Student: The target is an exosome subunit from Methanosarcinales, possibly just one domain of it.

Target sequence: MRVIAHATEDVSRVRETLDFFLSGAGVKEAAKLIEELQAEGHHGNPITILSVQLKKKAECLNFAHFVRENFSEEDVDMLREEMPERLDEDLVFHLRFDKQAAYLQQVKLTNSSDAIIAKVKIETYPKNREKAGAIVEELFG

Starting antibody Fv: VH: QVQLVQSGAEVKKPGSSVKVSCKVSGGGIRYHYSNWVRQAPGQGLEWMGRIYPASDTTNYAQKFQGRVTITADESTSTAYMELSSLRSEDTAVYYCARREPSTGKFIWGQGTMVTVSS VL: DIQMTQSPSSLSASVGDRVTITCQASQDIRLLFNWYQHKPGKAPNLLISDASTLQTGVPSRFSGSGSGTHFTFTISSLQPEDIATYYCQHRSIFTPWTFGQGTKLEIK

This is the structural model for those sequences.
Amino acid sequence: MRVIAHATEDVSRVRETLDFFLSGAGVKEAAKLIEELQAEGHHGNPITILSVQLKKKAECLNFAHFVRENFSEEDVDMLREEMPERLDEDLVFHLRFDKQAAYLQQVKLTNSSDAIIAKVKIETYPKNREKAGAIVEELFG
Amino acid sequence: QVQLVQSGAEVKKPGSSVKVSCKVSGGGIRYHYSNWVRQAPGQGLEWMGRIYPASDTTNYAQKFQGRVTITADESTSTAYMELSSLRSEDTAVYYCARREPSTGKFIWGQGTMVTVSS
Amino acid sequence: DIQMTQSPSSLSASVGDRVTITCQASQDIRLLFNWYQHKPGKAPNLLISDASTLQTGVPSRFSGSGSGTHFTFTISSLQPEDIATYYCQHRSIFTPWTFGQGTKLEIK
């Protein structure tokens, strides 16, 4: 997962948005997993990129189920309609979460460019889009 | 609709234990925090603890640490709160509660009266 | 732990009166804050979530405001059925829930 803290934002509050999702994934030492990177935005403004990668299958499954169980009915319906477009050619499923909602401990989808970005790699052997789509449907459908 | 249905009223003797159940109908429990709150007669609401079943993570209020155990059975969609070494001060109505994601509402069980008397 | 200081502890008012209850948090809790109505023999009833969001089916005479450390609950025109004890609550998945001590509301 990745989120940007803009120069006008409190980094500790933005970090807490990731902590919310990590708690749902069952992560016990969230502070150790979140990486901060100082960078420049497209306009040269200083930004902080906060990122985390979940490598354990159990944590990834808990994350997916936590998100699915905590969507509103409206968001579930929207996700079902958009599901094919969110799975890319590398079998990565894309989700964007509202930063303000996550700060208030809510799961909410957004179309904003300023969002918490979740990329979920769907593993199939061999690589198979049709199988990956079925997995995504089971996780998020 | 998600509903929380608690076990019935109990009368207990001092020094014994009580285990209150909270069955969730209309949904699962694994990916939701289940909270426990009590109210003694004439007193305010008092948080006792919670469980997140997916990670088996529990948190207990300091006042109850060592006497309270909160568990979950995912196969029956039921959370449990057990309070040991009961005293007359533990006479209260015990509630389970959780957040309903579709409405953002906190949903409460109907309450379970536990009476501790000799 | 976050402490919630609720004021007043009891209140007596007439039907039609404007009623105001306040709650102070010991530190900034953003909007992680609810108001409950509690009547004897019933479970607590959520009236207002996230400081100001009125719950479905709750009459419009109830309102809430505030953020951070200072929160206000208002009944614009008191009705007989509003006799209850009202509680403020800090909610979080990271910290213990904490309740104000309650405000017992009675009709004169």

Tutor: All structures and binding effects here are model predictions rather than experimental findings.

Student: Numbering each chain sequentially, heavy-chain Tyr33 in CDR-H1 grazes target Ser23. Is Tyr33Lys predicted to bind more or less avidly than the starting design?

Tutor: Far less avidly, with no reliable pose. The site may need a ring, or tolerate charge poorly.

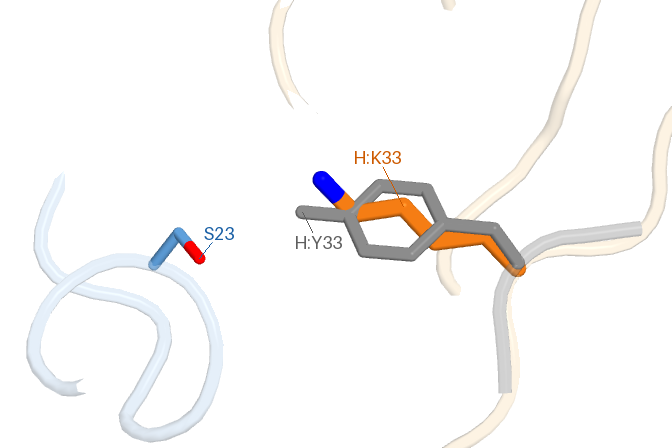
Heavy-chain Tyr33Lys laid onto the earlier pose near Ser23, with the old side chain gray, the new orange and target residues blue. Dashes in these pictures mark polar contacts in a single prediction; the description keeps to bonds found in a majority of the models.

Student: Light-chain Ser92 in CDR-L3 hydrogen-bonds to target Gln105. Is Ser92Leu predicted to bind worse?

Tutor: Yes, far worse, and its placement is uncertain. Leucine probably suffers from added bulk and the missing hydroxyl.

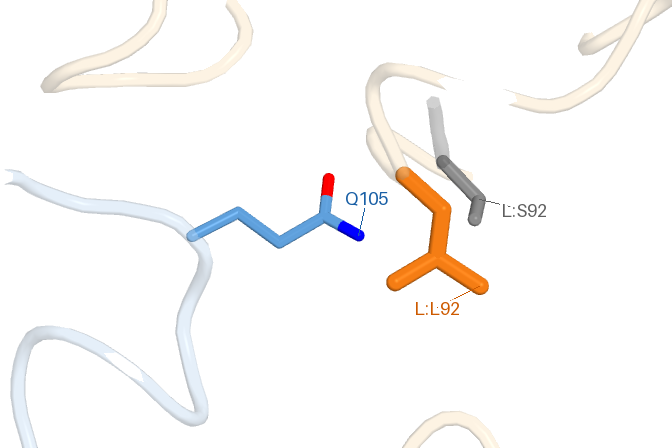
Light-chain Ser92Leu beside target Gln105.

Student: Back at heavy-chain Tyr33, by target Ser23, does Tyr33Phe retain, exceed or fall short of the running best's predicted binding?

Tutor: It exceeds it and becomes the running best. Phe33 only brushes target Phe66, but heavy-chain Arg99 now meets target Gln106, and light-chain Arg30 lies against the like-charged target Arg13. Keeping the ring without its hydroxyl may let the interface settle differently.

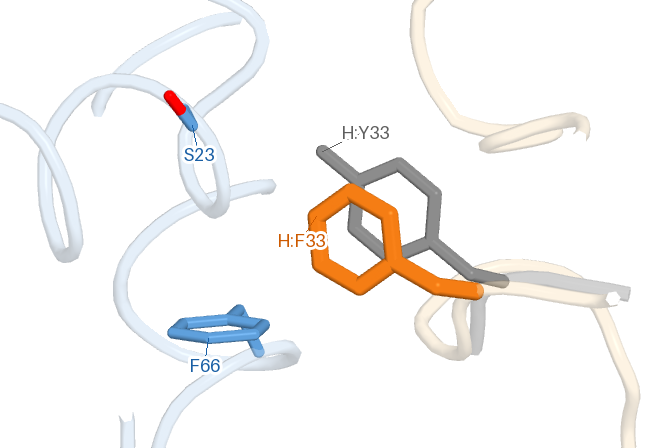
Heavy-chain Tyr33Phe with target Ser23 and Phe66.

Student: Light-chain Phe94 in CDR-L3 rests against target Asp19 and Phe20. Is Phe94Trp a predicted gain, loss or neutral change?

Tutor: A large loss, leaving no dependable pose. The double ring may be too big to sit against this helix.

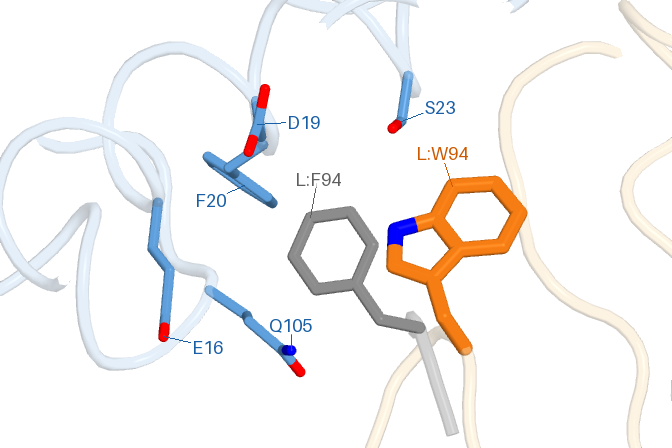
Light-chain Phe94Trp with target Glu16, Asp19, Phe20, Ser23 and Gln105.

Student: Light-chain Arg91 in CDR-L3 hydrogen-bonds to the backbone of target Leu104. Should we expect Arg91Lys to bind more or less avidly?

Tutor: Far less avidly, and the model cannot place it with confidence. Lysine keeps the charge, so arginine's reach and flat array of hydrogen-bond donors probably matter.

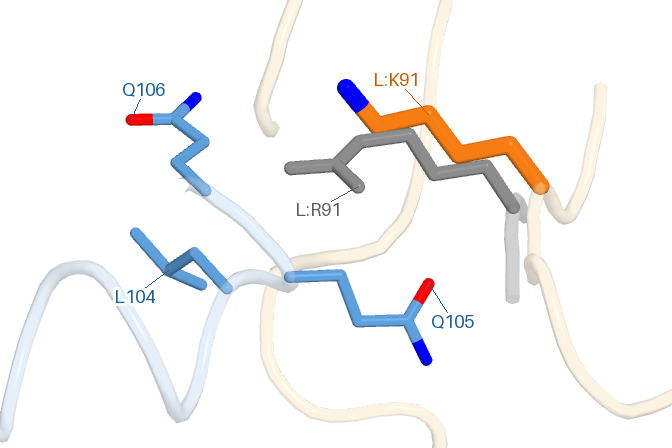
Light-chain Arg91Lys near target Leu104, Gln105 and Gln106.

Student: Light-chain Leu31 in CDR-L1 lightly touches target Leu104. Is Leu31His worse in predicted binding?

Tutor: Yes, it is worse. Histidine makes the same faint contact, so the cause is unclear, though a polar ring may suit a leucine neighbor less well.

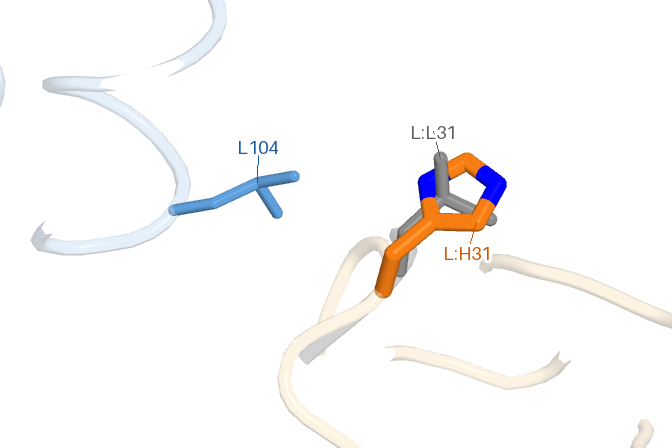
Light-chain Leu31His beside target Leu104.

Student: Light-chain Ile93 in CDR-L3 lies against target Phe20 and Gln105, and its backbone hydrogen-bonds to that glutamine. Does Ile93Arg retain, exceed or fall short of the running best's computed binding?

Tutor: It falls far short, with no trustworthy pose. A long, charged side chain likely makes a poor substitute for compact hydrophobic packing on target Phe20.

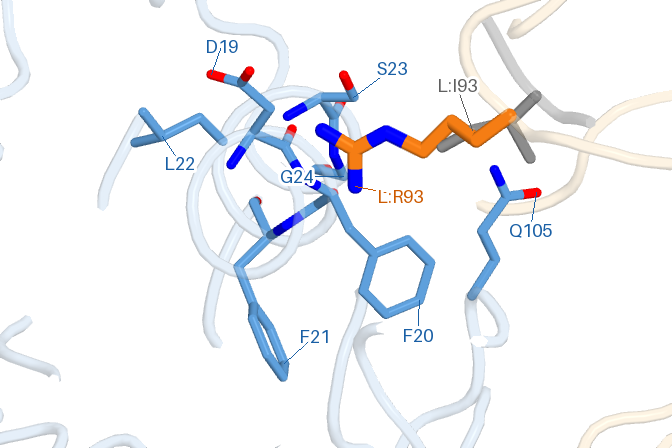
Light-chain Ile93Arg laid onto the earlier pose, with target Asp19 through Gly24 and Gln105.

Student: Light-chain Arg91 still bonds to the target's Leu104 backbone. How would you label Arg91Leu for predicted binding: gain, loss or neutral?

Tutor: A large loss, without a settled pose. Leucine's side chain cannot donate a hydrogen bond. Taken with lysine, this suggests a need for arginine's particular geometry.

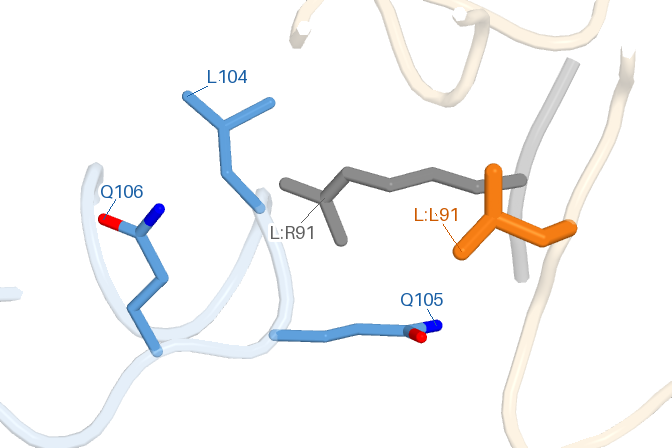
Light-chain Arg91Leu near target Leu104, Gln105 and Gln106.

Student: Heavy-chain Tyr31 in CDR-H1 lies across target Asn62, His65, Phe66 and Glu69, hydrogen-bonding to Asn62 and, through its backbone, to target Asn70. Is Tyr31Leu modelled to bind more or less avidly?

Tutor: Far less avidly, and no convincing pose emerges. Leucine lacks the hydroxyl and probably cannot cover as much of the helix.

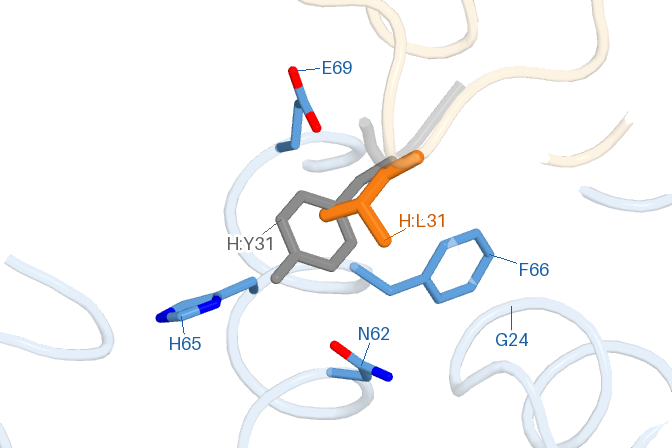
Heavy-chain Tyr31Leu with target Gly24, Asn62, His65, Phe66 and Glu69.

Student: Light-chain Arg30 in CDR-L1 forms a salt bridge with target Glu16 and presses against target Arg13. Is Arg30Asn expected to bind worse?

Tutor: No, it binds better in the prediction and joins heavy-chain Phe33 in the running best. Asn30 stays against target Arg13 but loses the salt bridge. Relief from repulsion between the two arginines apparently outweighs that cost.

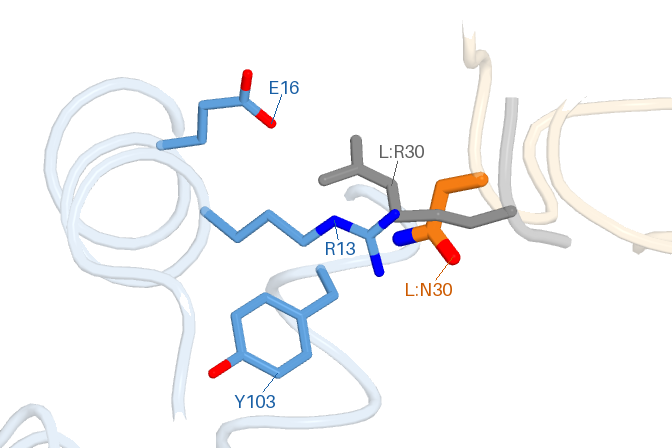
Light-chain Arg30Asn with target Arg13, Glu16 and Tyr103.

Student: Heavy-chain Arg99 in CDR-H3 rests on target Gln106. Does Arg99Lys retain, exceed or fall short of the running best's predicted binding?

Tutor: It falls far short. Lys99 only skims target Gln105, and heavy-chain His32 loses contact with target Glu69. Arginine's broad tip may brace the interface in a way that charge alone cannot.

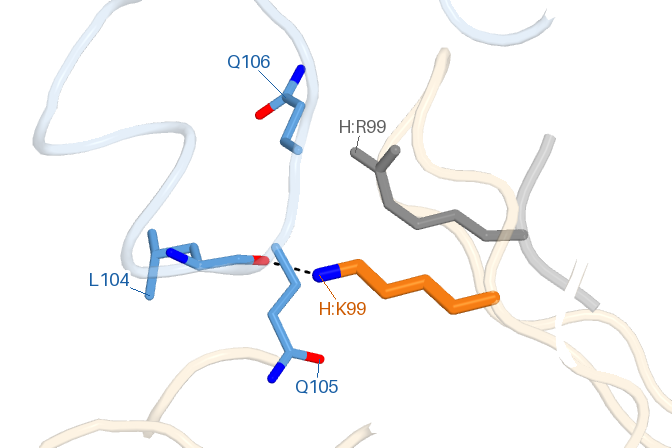
Heavy-chain Arg99Lys near target Leu104, Gln105 and Gln106.

Student: Heavy-chain Thr103 in CDR-H3 has no persistent contact with the target. Is Thr103Asn a computed gain, loss or neutral change?

Tutor: About neutral, so the running best keeps threonine. Asparagine makes no lasting contact either, which likely explains the indifference.

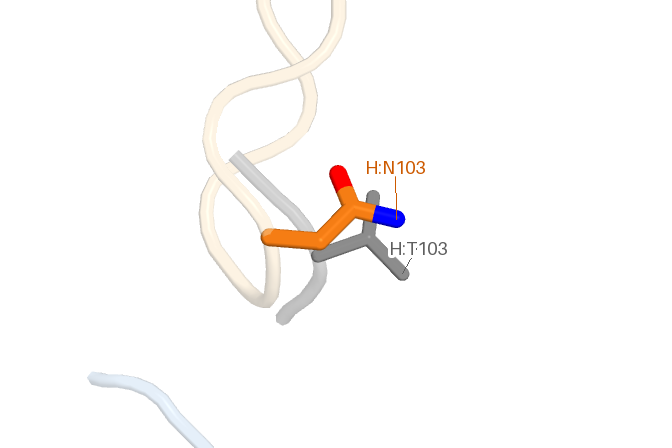
Heavy-chain Thr103Asn, with no target residue close enough to draw.

Student: Heavy-chain Ser102, in the same loop, just reaches target Ser72 and Glu73. Is Ser102Ala predicted to bind more or less avidly?

Tutor: Less avidly. Alanine brushes only target Ser72. The hydroxyl may suit this polar edge, though such faint contacts explain little.

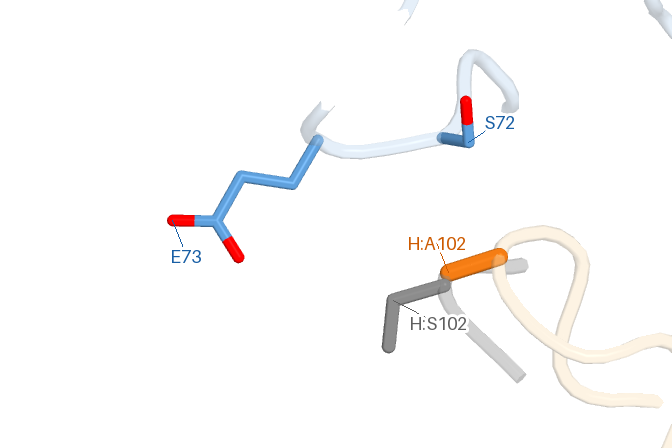
Heavy-chain Ser102Ala near target Ser72 and Glu73.

Student: Heavy-chain Tyr31 still covers target Asn62, His65, Phe66 and Glu69, with its backbone bonded to target Asn70. Is Tyr31Asn predicted to be worse at binding?

Tutor: Yes, much worse, with no reliable pose. Neither a small polar residue nor leucine substitutes here, which points to the broad aromatic ring.

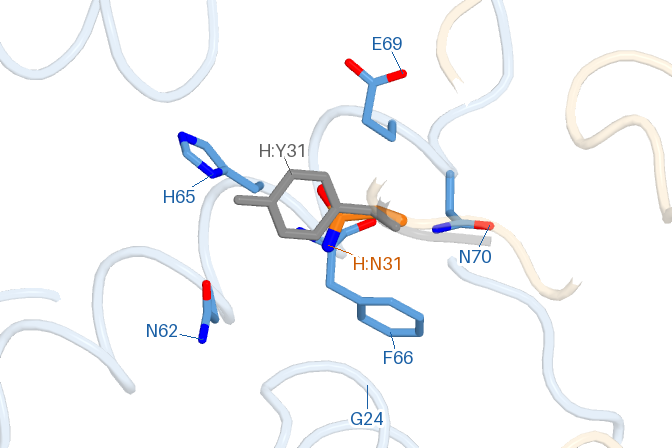
Heavy-chain Tyr31Asn with target Gly24, Asn62, His65, Phe66, Glu69 and Asn70.

Student: Returning to heavy-chain Ser102, at the fringe of target Ser72 and Glu73, does Ser102Asp retain, exceed or fall short of the running best's modelled binding?

Tutor: It falls far short. Aspartate hydrogen-bonds to the backbone of target Glu73 but sits near its negative charge. Light-chain Asp50 also loses target Leu104, and light-chain Ser92 loses its bond to target Gln105. Repulsion may shift the binder, which would explain why this costs more than alanine.

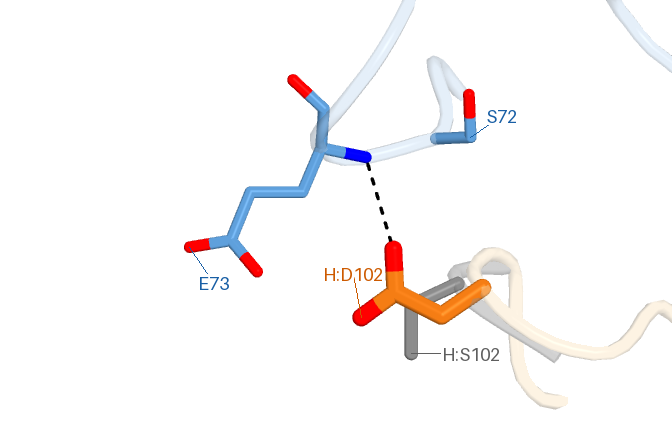
Heavy-chain Ser102Asp near target Ser72 and Glu73.

Student: Heavy-chain Pro101 in CDR-H3 sits against target Asn70. Is Pro101Phe a predicted gain, loss or neutral change?

Tutor: A gain, and it is carried forward. Phe101 contacts target Phe20, Phe66 and Asn70, and forms a backbone-to-backbone hydrogen bond with target Val107. Its ring probably fills an aromatic patch, and unlike proline it has a backbone NH to offer.

Heavy-chain Arg30 gains a hydrogen bond to target Asn62, and heavy-chain Arg99 bonds to the backbone of target Leu104 and Gln105. These gains seem to outweigh two lost contacts, heavy-chain His32 with target Glu69 and light-chain Leu32 with target Gln105.

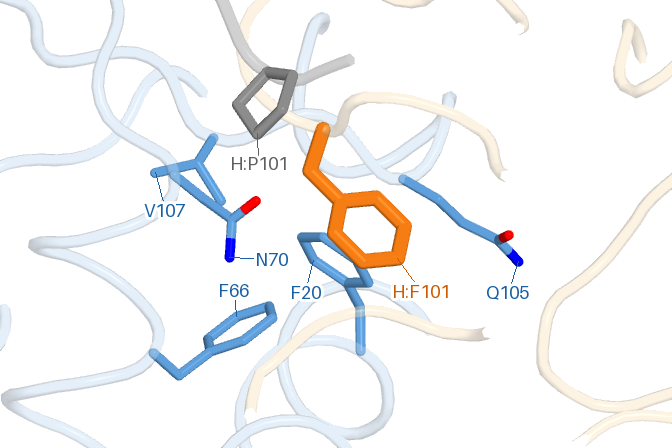
Heavy-chain Pro101Phe, the old binder laid onto the new pose, with target Phe20, Phe66, Asn70, Gln105 and Val107.

Student: Which design is best overall?

Tutor: The one with three mutations: heavy-chain Tyr33Phe and Pro101Phe, and light-chain Arg30Asn. It is predicted to bind far better than the start, with a confidently modelled interface.

Final sequence: VH: QVQLVQSGAEVKKPGSSVKVSCKVSGGGIRYHFSNWVRQAPGQGLEWMGRIYPASDTTNYAQKFQGRVTITADESTSTAYMELSSLRSEDTAVYYCARREFSTGKFIWGQGTMVTVSS VL: DIQMTQSPSSLSASVGDRVTITCQASQDINLLFNWYQHKPGKAPNLLISDASTLQTGVPSRFSGSGSGTHFTFTISSLQPEDIATYYCQHRSIFTPWTFGQGTKLEIK

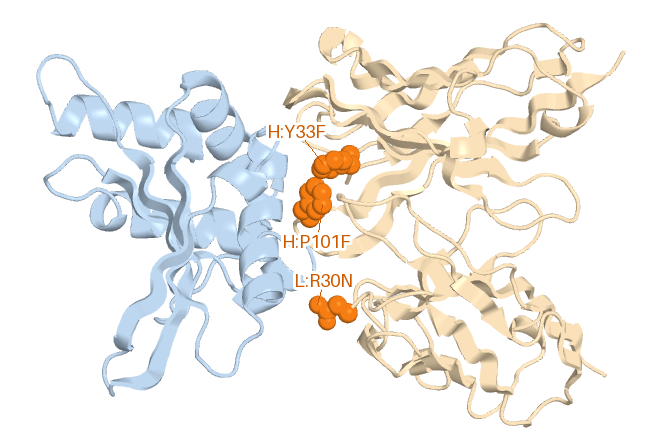
The whole final complex, target pale blue and binder pale orange, with side chains that differ from the start as orange spheres.

Student: What does this target want from a binder?

Tutor: The predictions favor rings and hydrophobic side chains against its helices: heavy-chain Tyr31 along target Asn62 to Glu69, heavy-chain Phe101 on target Phe20 and Phe66, light-chain Ile93 on target Phe20, and light-chain Phe94 on target Asp19. Phenylalanine is also preferred at heavy-chain position 33.

Around target Leu104 and Gln105, they favor backbone hydrogen bonds from heavy-chain Arg99 and light-chain Arg91, a small hydroxyl at light-chain Ser92, and leucine at light-chain position 31. Target Arg13 pairs with light-chain Asp28 and the neutral light-chain Asn30, while serine suits heavy-chain position 102.

They disfavor like charges beside target Arg13 or Glu73, lysine in place of either anchoring arginine, positive charge at heavy-chain 33 or light-chain 93, extra bulk at light-chain 92 or 94, and losing the ring at heavy-chain 31.